Student: The target is a bacterial PIN domain nuclease, with this sequence: MKLLLDTHAALWWVSDDDRFGTTAERLMLASDAQVLLSAVVMWEITVKQALGKLTVPPTWSQTLLAGGANELPITLRHAAKVGDLPDHHRDPFDRLLVAQALTEDAILLSRVPALHAYGAAIAW

The starting minibinder is: DADDSEEKFLFKILLRKFGDDKAAIAYLKEEIKKYEEGADDESDEEFIEFLKRILKRFEKRLAAQ

The two are predicted to dock like this:
Amino acid sequence: MKLLLDTHAALWWVSDDDRFGTTAERLMLASDAQVLLSAVVMWEITVKQALGKLTVPPTWSQTLLAGGANELPITLRHAAKVGDLPDHHRDPFDRLLVAQALTEDAILLSRVPALHAYGAAIAW
Amino acid sequence: DADDSEEKFLFKILLRKFGDDKAAIAYLKEEIKKYEEGADDESDEEFIEFLKRILKRFEKRLAAQ
């Protein structure tokens, strides 16, 4: 079962934060979980750190990968899929994550309710 | 501090995923080997030492059984 973390999900998971959703936690701990760490998440964090809007532990991604997460690169197919999405949500990071979730048949772990409108499987 | 939180997280996650100290030890040894083969700066070396601390924690558990 493929699970795709959004940015806050990734950060709350690696910090053992209580804000991580109860359903999402159950999925993450399942024996068949294939946790995906998208390059989109790294891109969003890098942008927000440069703007002074976010501070994260410097080893956050290495720690997730060492914990069994697998890197998901952005492919041409992912990027093209964004063009098929309706104009419900303007955040380009969220749109690309949804495109990846649809393309990879992954459940997107996200607290953002607006993402349900895209037809991706969402859990929290 | 962030290193302490990540150490507790990683120990907890590996213990839960494998449920077996021997399996967690084997996994960590492979991860350390991958990082050692790719290491090219001081931050990589610091992360390798972090993984080794967690490995020692699992080894101590196994030895105490």
């Amino acid at each position: 079962m493929k699970l795709l973390l959004d940015t806050h999900a990734a950060l709350w998971w690696v910090s053992d934060d209580d804000r991580f959703g109860t359903t999402a936690e159950r999925l993450m701990l399942a024996s068949d979980a294939q946790v995906l760490l998208s390059a989109v998440v790294m891109w969003e964090i890098t942008v927000k750190q440069a703007l002074g809007k976010l501070t994260v532990p410097p080893t956050w991604s290495q720690t997730l990968l060492a914990g069994g997460a697998n890197e998901l690169p952005i492919t041409l197919r992912h990027a093209a899929k964004v063009g098929d999405l309706p104009d419900h949500h303007r955040d380009p990071f969220d749109r690309l994550l949804v495109a990846q979730a649809l393309t990879e048949d992954a459940i997107l772990l996200s607290r953002v309710p607006a993402l349900h409108a895209y037809g991706a499987a969402i859990a929290w | 501090d962030a290193d302490d939180s990540e150490e507790k997280f990683l120990f907890k996650i590996l213990l839960r995923k494998f449920g077996d100290d021997k399996a967690a030890i084997a996994y960590l040894k492979e991860e350390i080997k991958k990082y050692e083969e790719g290491a090219d700066d001081e931050s990589d070396e610091e992360f390798i030492e972090f993984l080794k601390r967690i490995l020692k924690r699992f080894e101590k558990r196994l030895a105490a059984q």

All structures and changes in binding here are computed, not measured.

The binder's E6, in helix 1, lies against target T59 and T63 and hydrogen-bonds to both and to the W60 backbone. How does E6M compare with the starting design?

Tutor: It is predicted to outperform it by far. M6 gives up the hydrogen bonds but nestles among target V14, P57, T59, W60 and T63. That patch is largely nonpolar, so a flexible, greasy side chain probably suits it better than a partly buried charge. This mutant becomes the template, the design that further mutations build on.

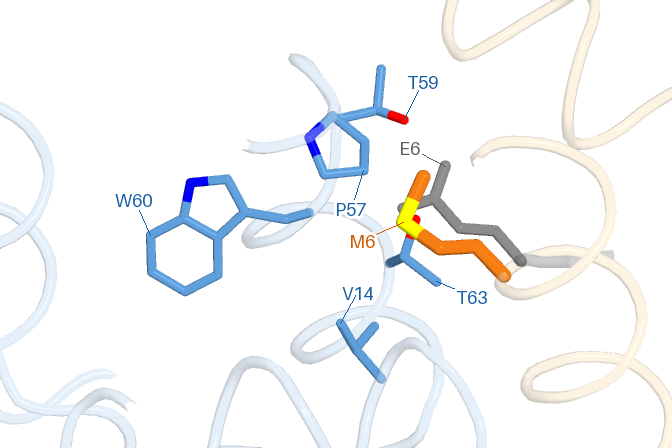
E6M with target V14, P57, T59, W60 and T63, showing the old side chain in gray, the new one in orange and the target's residues in blue. Only one of the repeated predictions is pictured each time, with dashes for its possible hydrogen bonds; the text goes by what most predictions agree on, which may be fewer bonds.

Student: The binder's F50, in helix 3, rests on target T63. What's the verdict on F50G?

Tutor: Unfavourable, with much weaker predicted binding. Glycine makes no lasting contact, and the binder's A2, S5 and M6 lose touch with target P57, S15 and W60, respectively. Removing the ring probably leaves a cavity, and glycine may also loosen the helix. F50 stays.

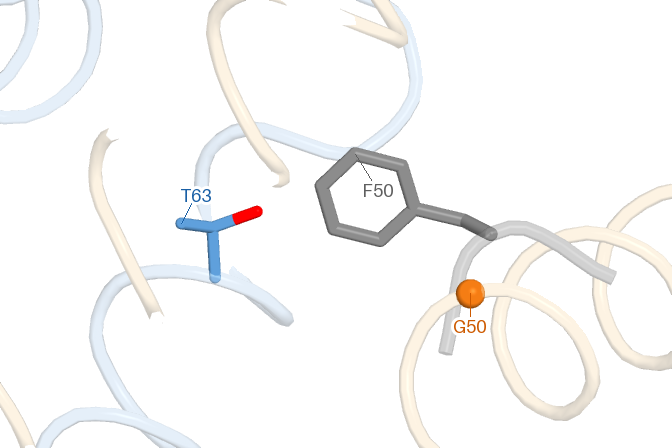
F50G beside target T63.

Student: L10, in the binder's helix 1, touches target T63 and A66. Is L10F a stronger binder, a weaker one, or no different?

Tutor: A far weaker binder, by prediction. The mutant has no reliable modelled placement on the target, so I can't describe its contacts. A rigid ring may be too bulky where leucine fits. We keep L10.

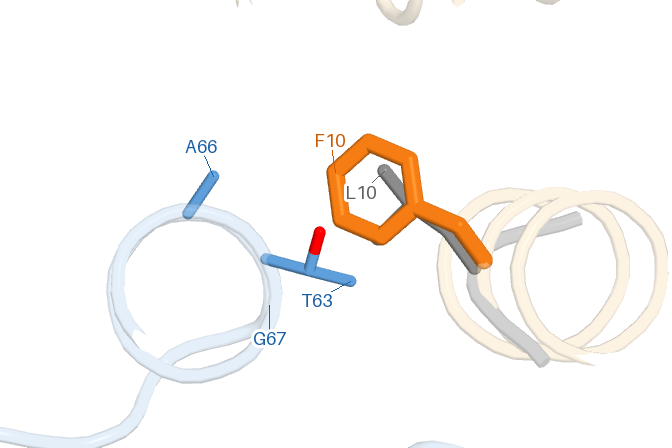
L10F with target T63, A66 and G67.

Student: The binder's K12 forms a salt bridge with target D16, R16 lies against L29 and hydrogen-bonds to its backbone, and Y35, in helix 2, only grazes Q62. How does predicted affinity change with K12R, R16K and Y35F together?

Tutor: Predicted affinity falls. R12 keeps the salt bridge and F35 still grazes Q62, while K16 touches L29 without the hydrogen bond. That missing bond is a plausible cause, but the three mutations can't be separated here. None is kept.

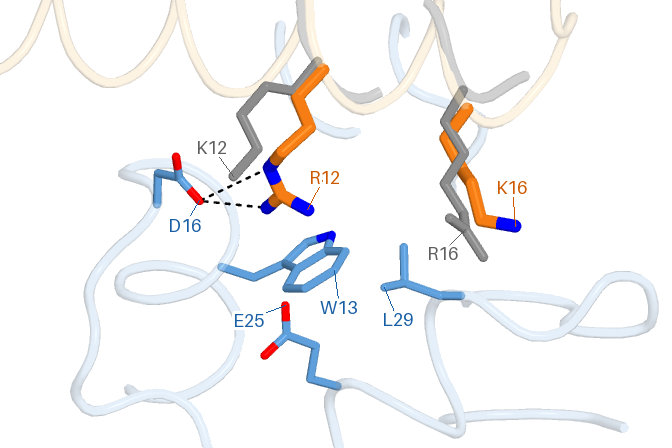
K12R and R16K with target W13, D16, E25 and L29.

Student: The binder's F9 sits against target W13, V14 and T63, and F47 against T59, Q62 and T63. Does F9I with F47W improve binding?

Tutor: No, it is predicted to bind much worse, and no trustworthy arrangement of the complex emerges. Isoleucine removes a flat ring and tryptophan enlarges one, so either could upset the fit around target T63. Both phenylalanines stay.

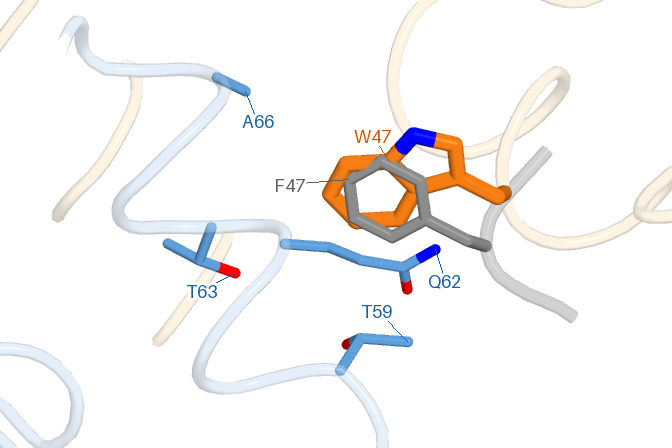
F47W with target T59, Q62, T63 and A66.

Student: Back to the binder's R16, which touches target L29 and bonds to its backbone. How does R16H compare with the template?

Tutor: It outperforms the template in the predictions. H16 keeps both interactions, so the contacts alone don't explain the gain. Perhaps a compact ring makes the same bond with less flexibility to give up. R16H joins the template.

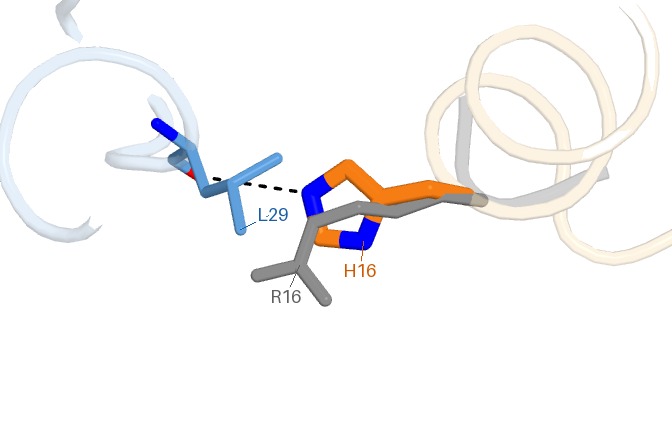
R16H beside target L29.

Student: The binder's Y35 skims target Q62, and F47 covers T59, Q62 and T63. What's the verdict on Y35Q with F47Y?

Tutor: Unfavourable, with a large drop in predicted binding. Q35 has no stable contact. Y47 gains a hydrogen bond to the Q62 backbone but leaves T63, and the binder's D44 loses its bond to Q62. The hydroxyl may pull the ring out of place, though Y35Q could also be responsible. Neither is kept.

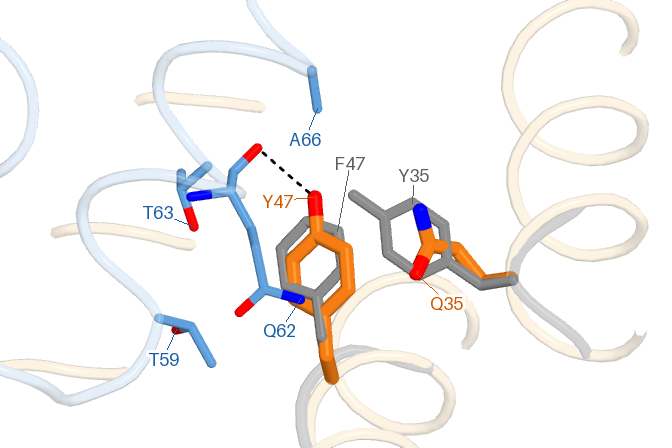
F47Y and Y35Q with target T59, Q62, T63 and A66.

Student: The binder's H16 has that contact and backbone bond with target L29. Where does H16A belong: stronger, weaker or unchanged?

Tutor: Much weaker, as modelled. A16 no longer holds on to the target. Its methyl group can't donate a hydrogen bond and is presumably too short to reach L29. H16 stays.

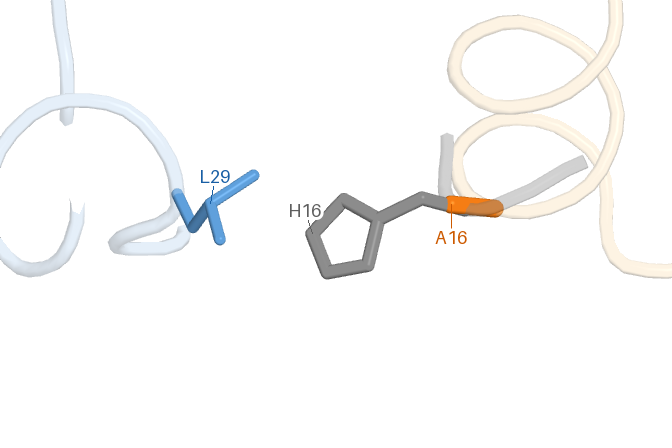
H16A beside target L29.

Student: The binder's K12 pairs with target D16. Describe the change in predicted affinity from K12Y.

Tutor: Predicted affinity falls sharply. Y12 finds no steady partner, and the bond from binder D44 to target Q62 also disappears. A neutral ring can't replace the salt bridge, which suggests that positive charge matters here. We keep K12.

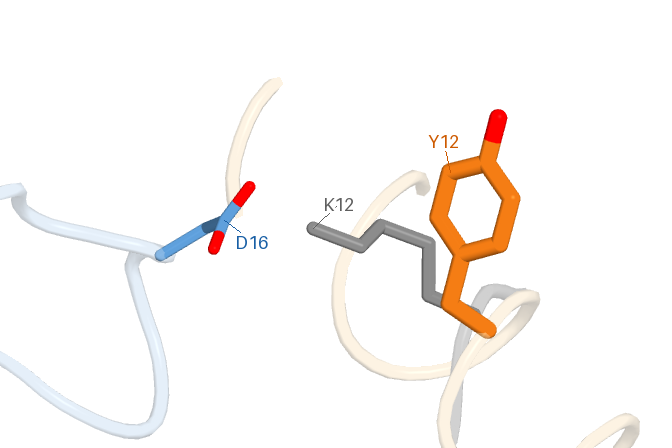
K12Y beside target D16.

Student: The binder's I13 lies against target W13 and G67. Does I13W make it bind better?

Tutor: No, predicted binding is far worse. The tryptophan keeps those neighbours and also reaches target M28 and L64, but the binder's A2, S5 and M6 come away from P57, S15 and W60. The big ring probably levers the start of helix 1 off the surface, costing more than it adds. I13 stays.

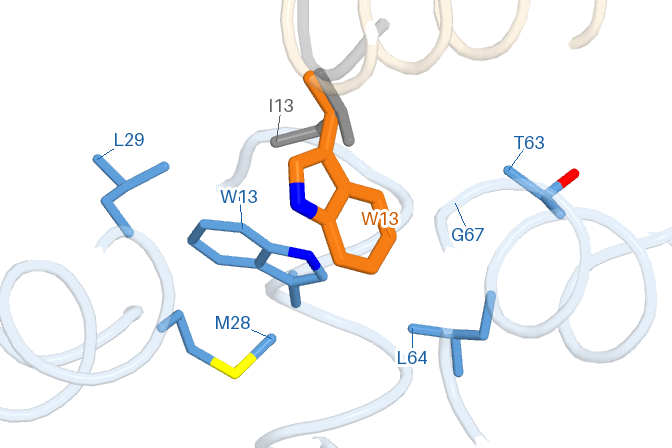
I13W with target W13, M28, L29, T63, L64 and G67.

Student: S5, early in the binder's helix 1, touches target S15. How does S5R compare with the template?

Tutor: It is predicted to do better. R5 still touches S15, and binder A2 slips off target P57, so the contacts offer no clear explanation. Arginine favours a helix more than serine does, and its charge may suit the nearby target D16. S5R is carried forward.

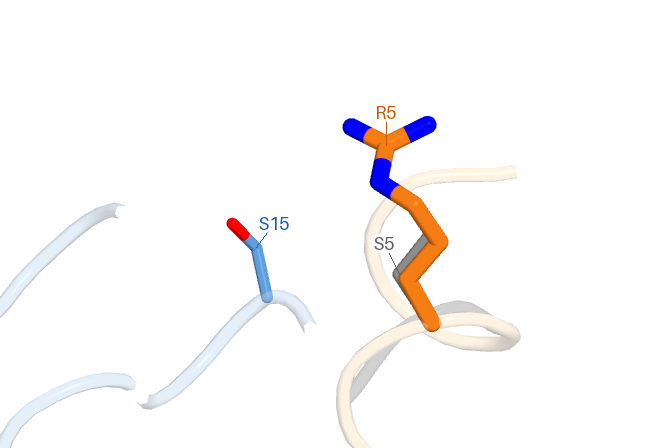
S5R beside target S15.

Student: What's the verdict on H16L, which replaces the binder's histidine that touches and hydrogen-bonds to target L29?

Tutor: Unfavourable, with weaker binding expected. L16 only brushes L29 and can't make the bond. Binder F9 also loses target L64, although A2 regains P57. Nonpolar bulk seems a poor substitute for a donor that reaches the backbone, so H16 remains.

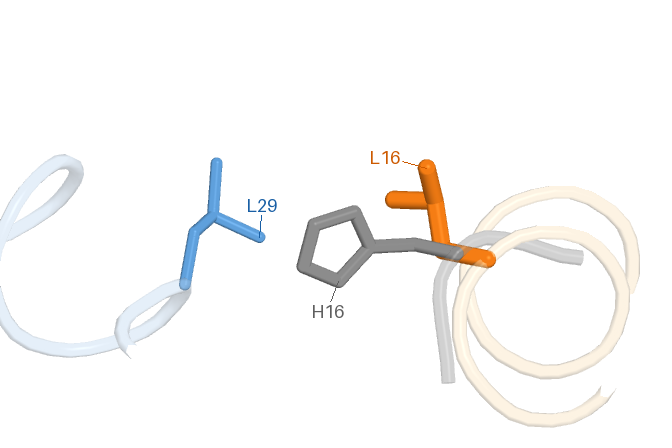
H16L beside target L29.

Student: The binder's R5 leans on target S15. Is R5T stronger, weaker or unchanged?

Tutor: Far weaker, according to the prediction. T5 still touches S15, but binder K8 loses a salt bridge with target D16, and F9 loses L64. Threonine, like serine, is short, neutral and less comfortable in a helix, so it may support this stretch poorly. We keep R5.

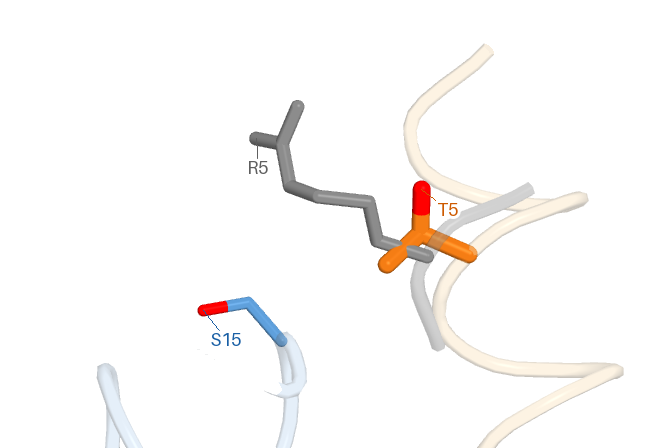
R5T beside target S15.

Student: The binder's K17 only just reaches target G68, and S43, in helix 3, grazes T59 and Q62. What happens to predicted affinity with K17R and S43I?

Tutor: Predicted affinity rises. R17 hydrogen-bonds to the backbone of target A66, and I43 settles against P58, whose ring offers a nonpolar surface. Either or both could account for the gain, and both enter the template.

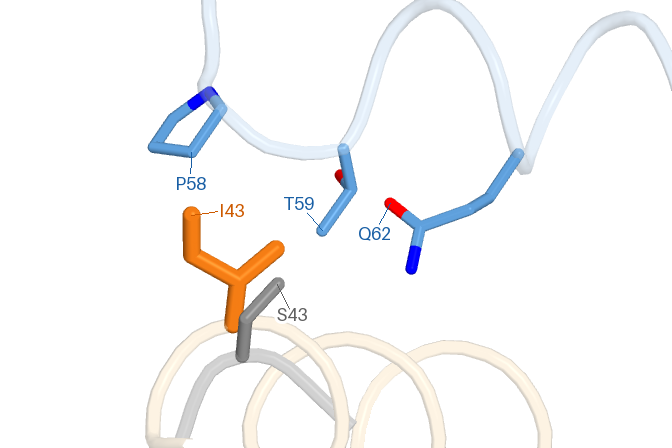
S43I with target P58, T59 and Q62.

Student: E46, in the binder's helix 3, rests against target T59. Does E46Q improve binding?

Tutor: No, predicted binding stays about the same. Q46 makes only glancing contact with target P58 and T59, which suggests that neither the charge nor the closer contact matters much. The template is unchanged.

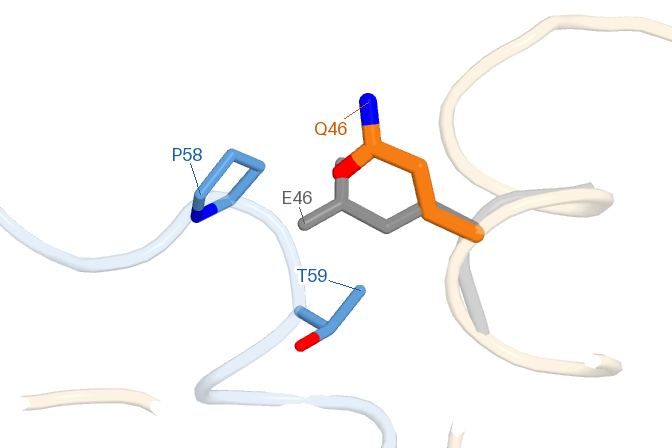
E46Q with target P58 and T59.

Student: The binder's K8 forms a salt bridge with target D16, E31 in helix 2 has no regular partner, and E46 touches T59. How does the mutant with K8R, E31L and E46Q compare with the template?

Tutor: It is predicted to outperform it. R8 keeps the salt bridge, L31 gains a nonpolar contact with target A66, and Q46 again skims P58 and T59. Binder R5 loses a bond it had formed to the S15 backbone. Since E46Q alone changes little, the gain probably comes from K8R, E31L or both. All three are kept.

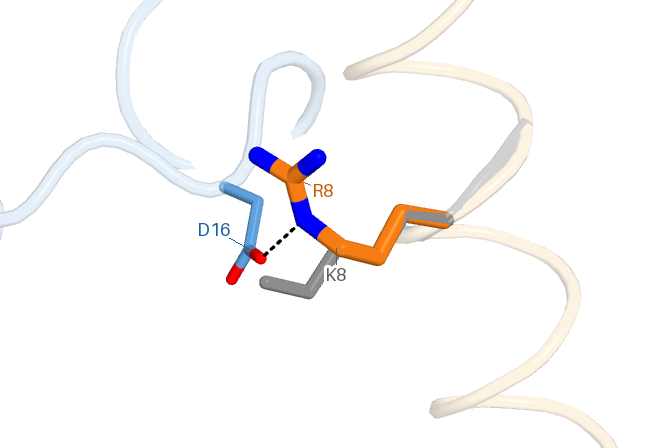
K8R beside target D16.

Student: In this template, the binder's R17 only grazes target G67 and G68, while I43 sits against P58. What's the verdict on R17Q with I43P?

Tutor: Unfavourable, with weaker predicted binding. Q17 gains a hydrogen bond to the G67 backbone, but P43 loses contact with the target. Losing the P58 contact, or putting proline in a helix, may outweigh the new bond, though R17Q could contribute too. Neither is kept.

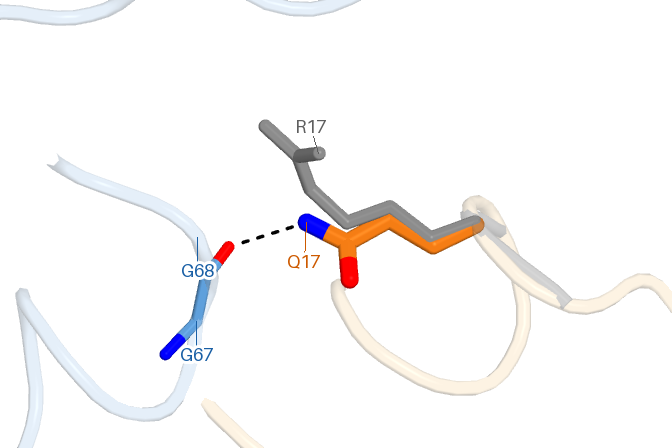
R17Q with target G67 and G68.

Student: Which design comes out best overall?

Tutor: The template carrying S5R, E6M, K8R, R16H, K17R, E31L, S43I and E46Q. It is predicted to bind far better than the starting design, and its interface is modelled with confidence. Its sequence is: DADDRMERFLFKILLHRFGDDKAAIAYLKELIKKYEEGADDEIDEQFIEFLKRILKRFEKRLAAQ

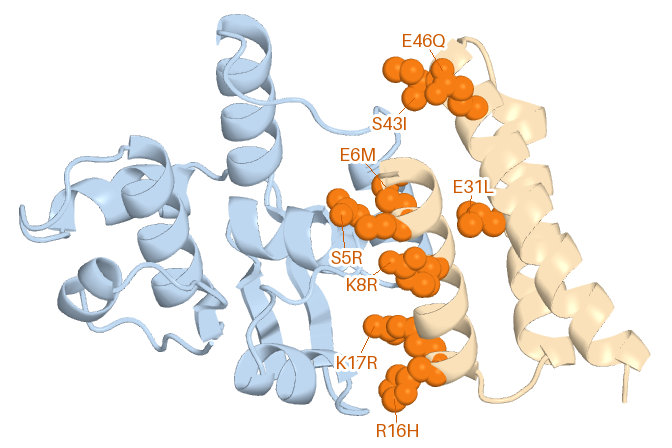
The whole final complex, with the target in pale blue, the binder in pale orange and the side chains that differ from the start as orange spheres.

Student: What does this target want from a binder?

Tutor: The predictions favour a closely fitted nonpolar core around target T63, supplied by the binder's M6, F9, L10, F47 and F50, with I13 alongside at target W13 and G67. Methionine does much better than glutamate at position 6. Size appears to matter in both directions, since enlarging L10 or I13 and stripping F50 to glycine all carry large predicted costs.

Around that core, they favour positive side chains at binder positions 8 and 12 facing target D16, arginine at 5 beside S15, and a hydrogen-bond donor at 16 that reaches the L29 backbone, with histidine the best of those tried. Binder Y27 and D44 add hydrogen bonds to the target's A66 backbone and Q62. Nonpolar L31 and I43, against target A66 and P58, look useful, as may R17, though each arrives with other mutations. Position 46 accepts glutamate or glutamine.

They argue against oversized rings in the core, trading the charge at 12 for a neutral ring, and putting a nonpolar residue at 16. An added contact or hydrogen bond is no assurance of better predicted binding when others are lost along the way.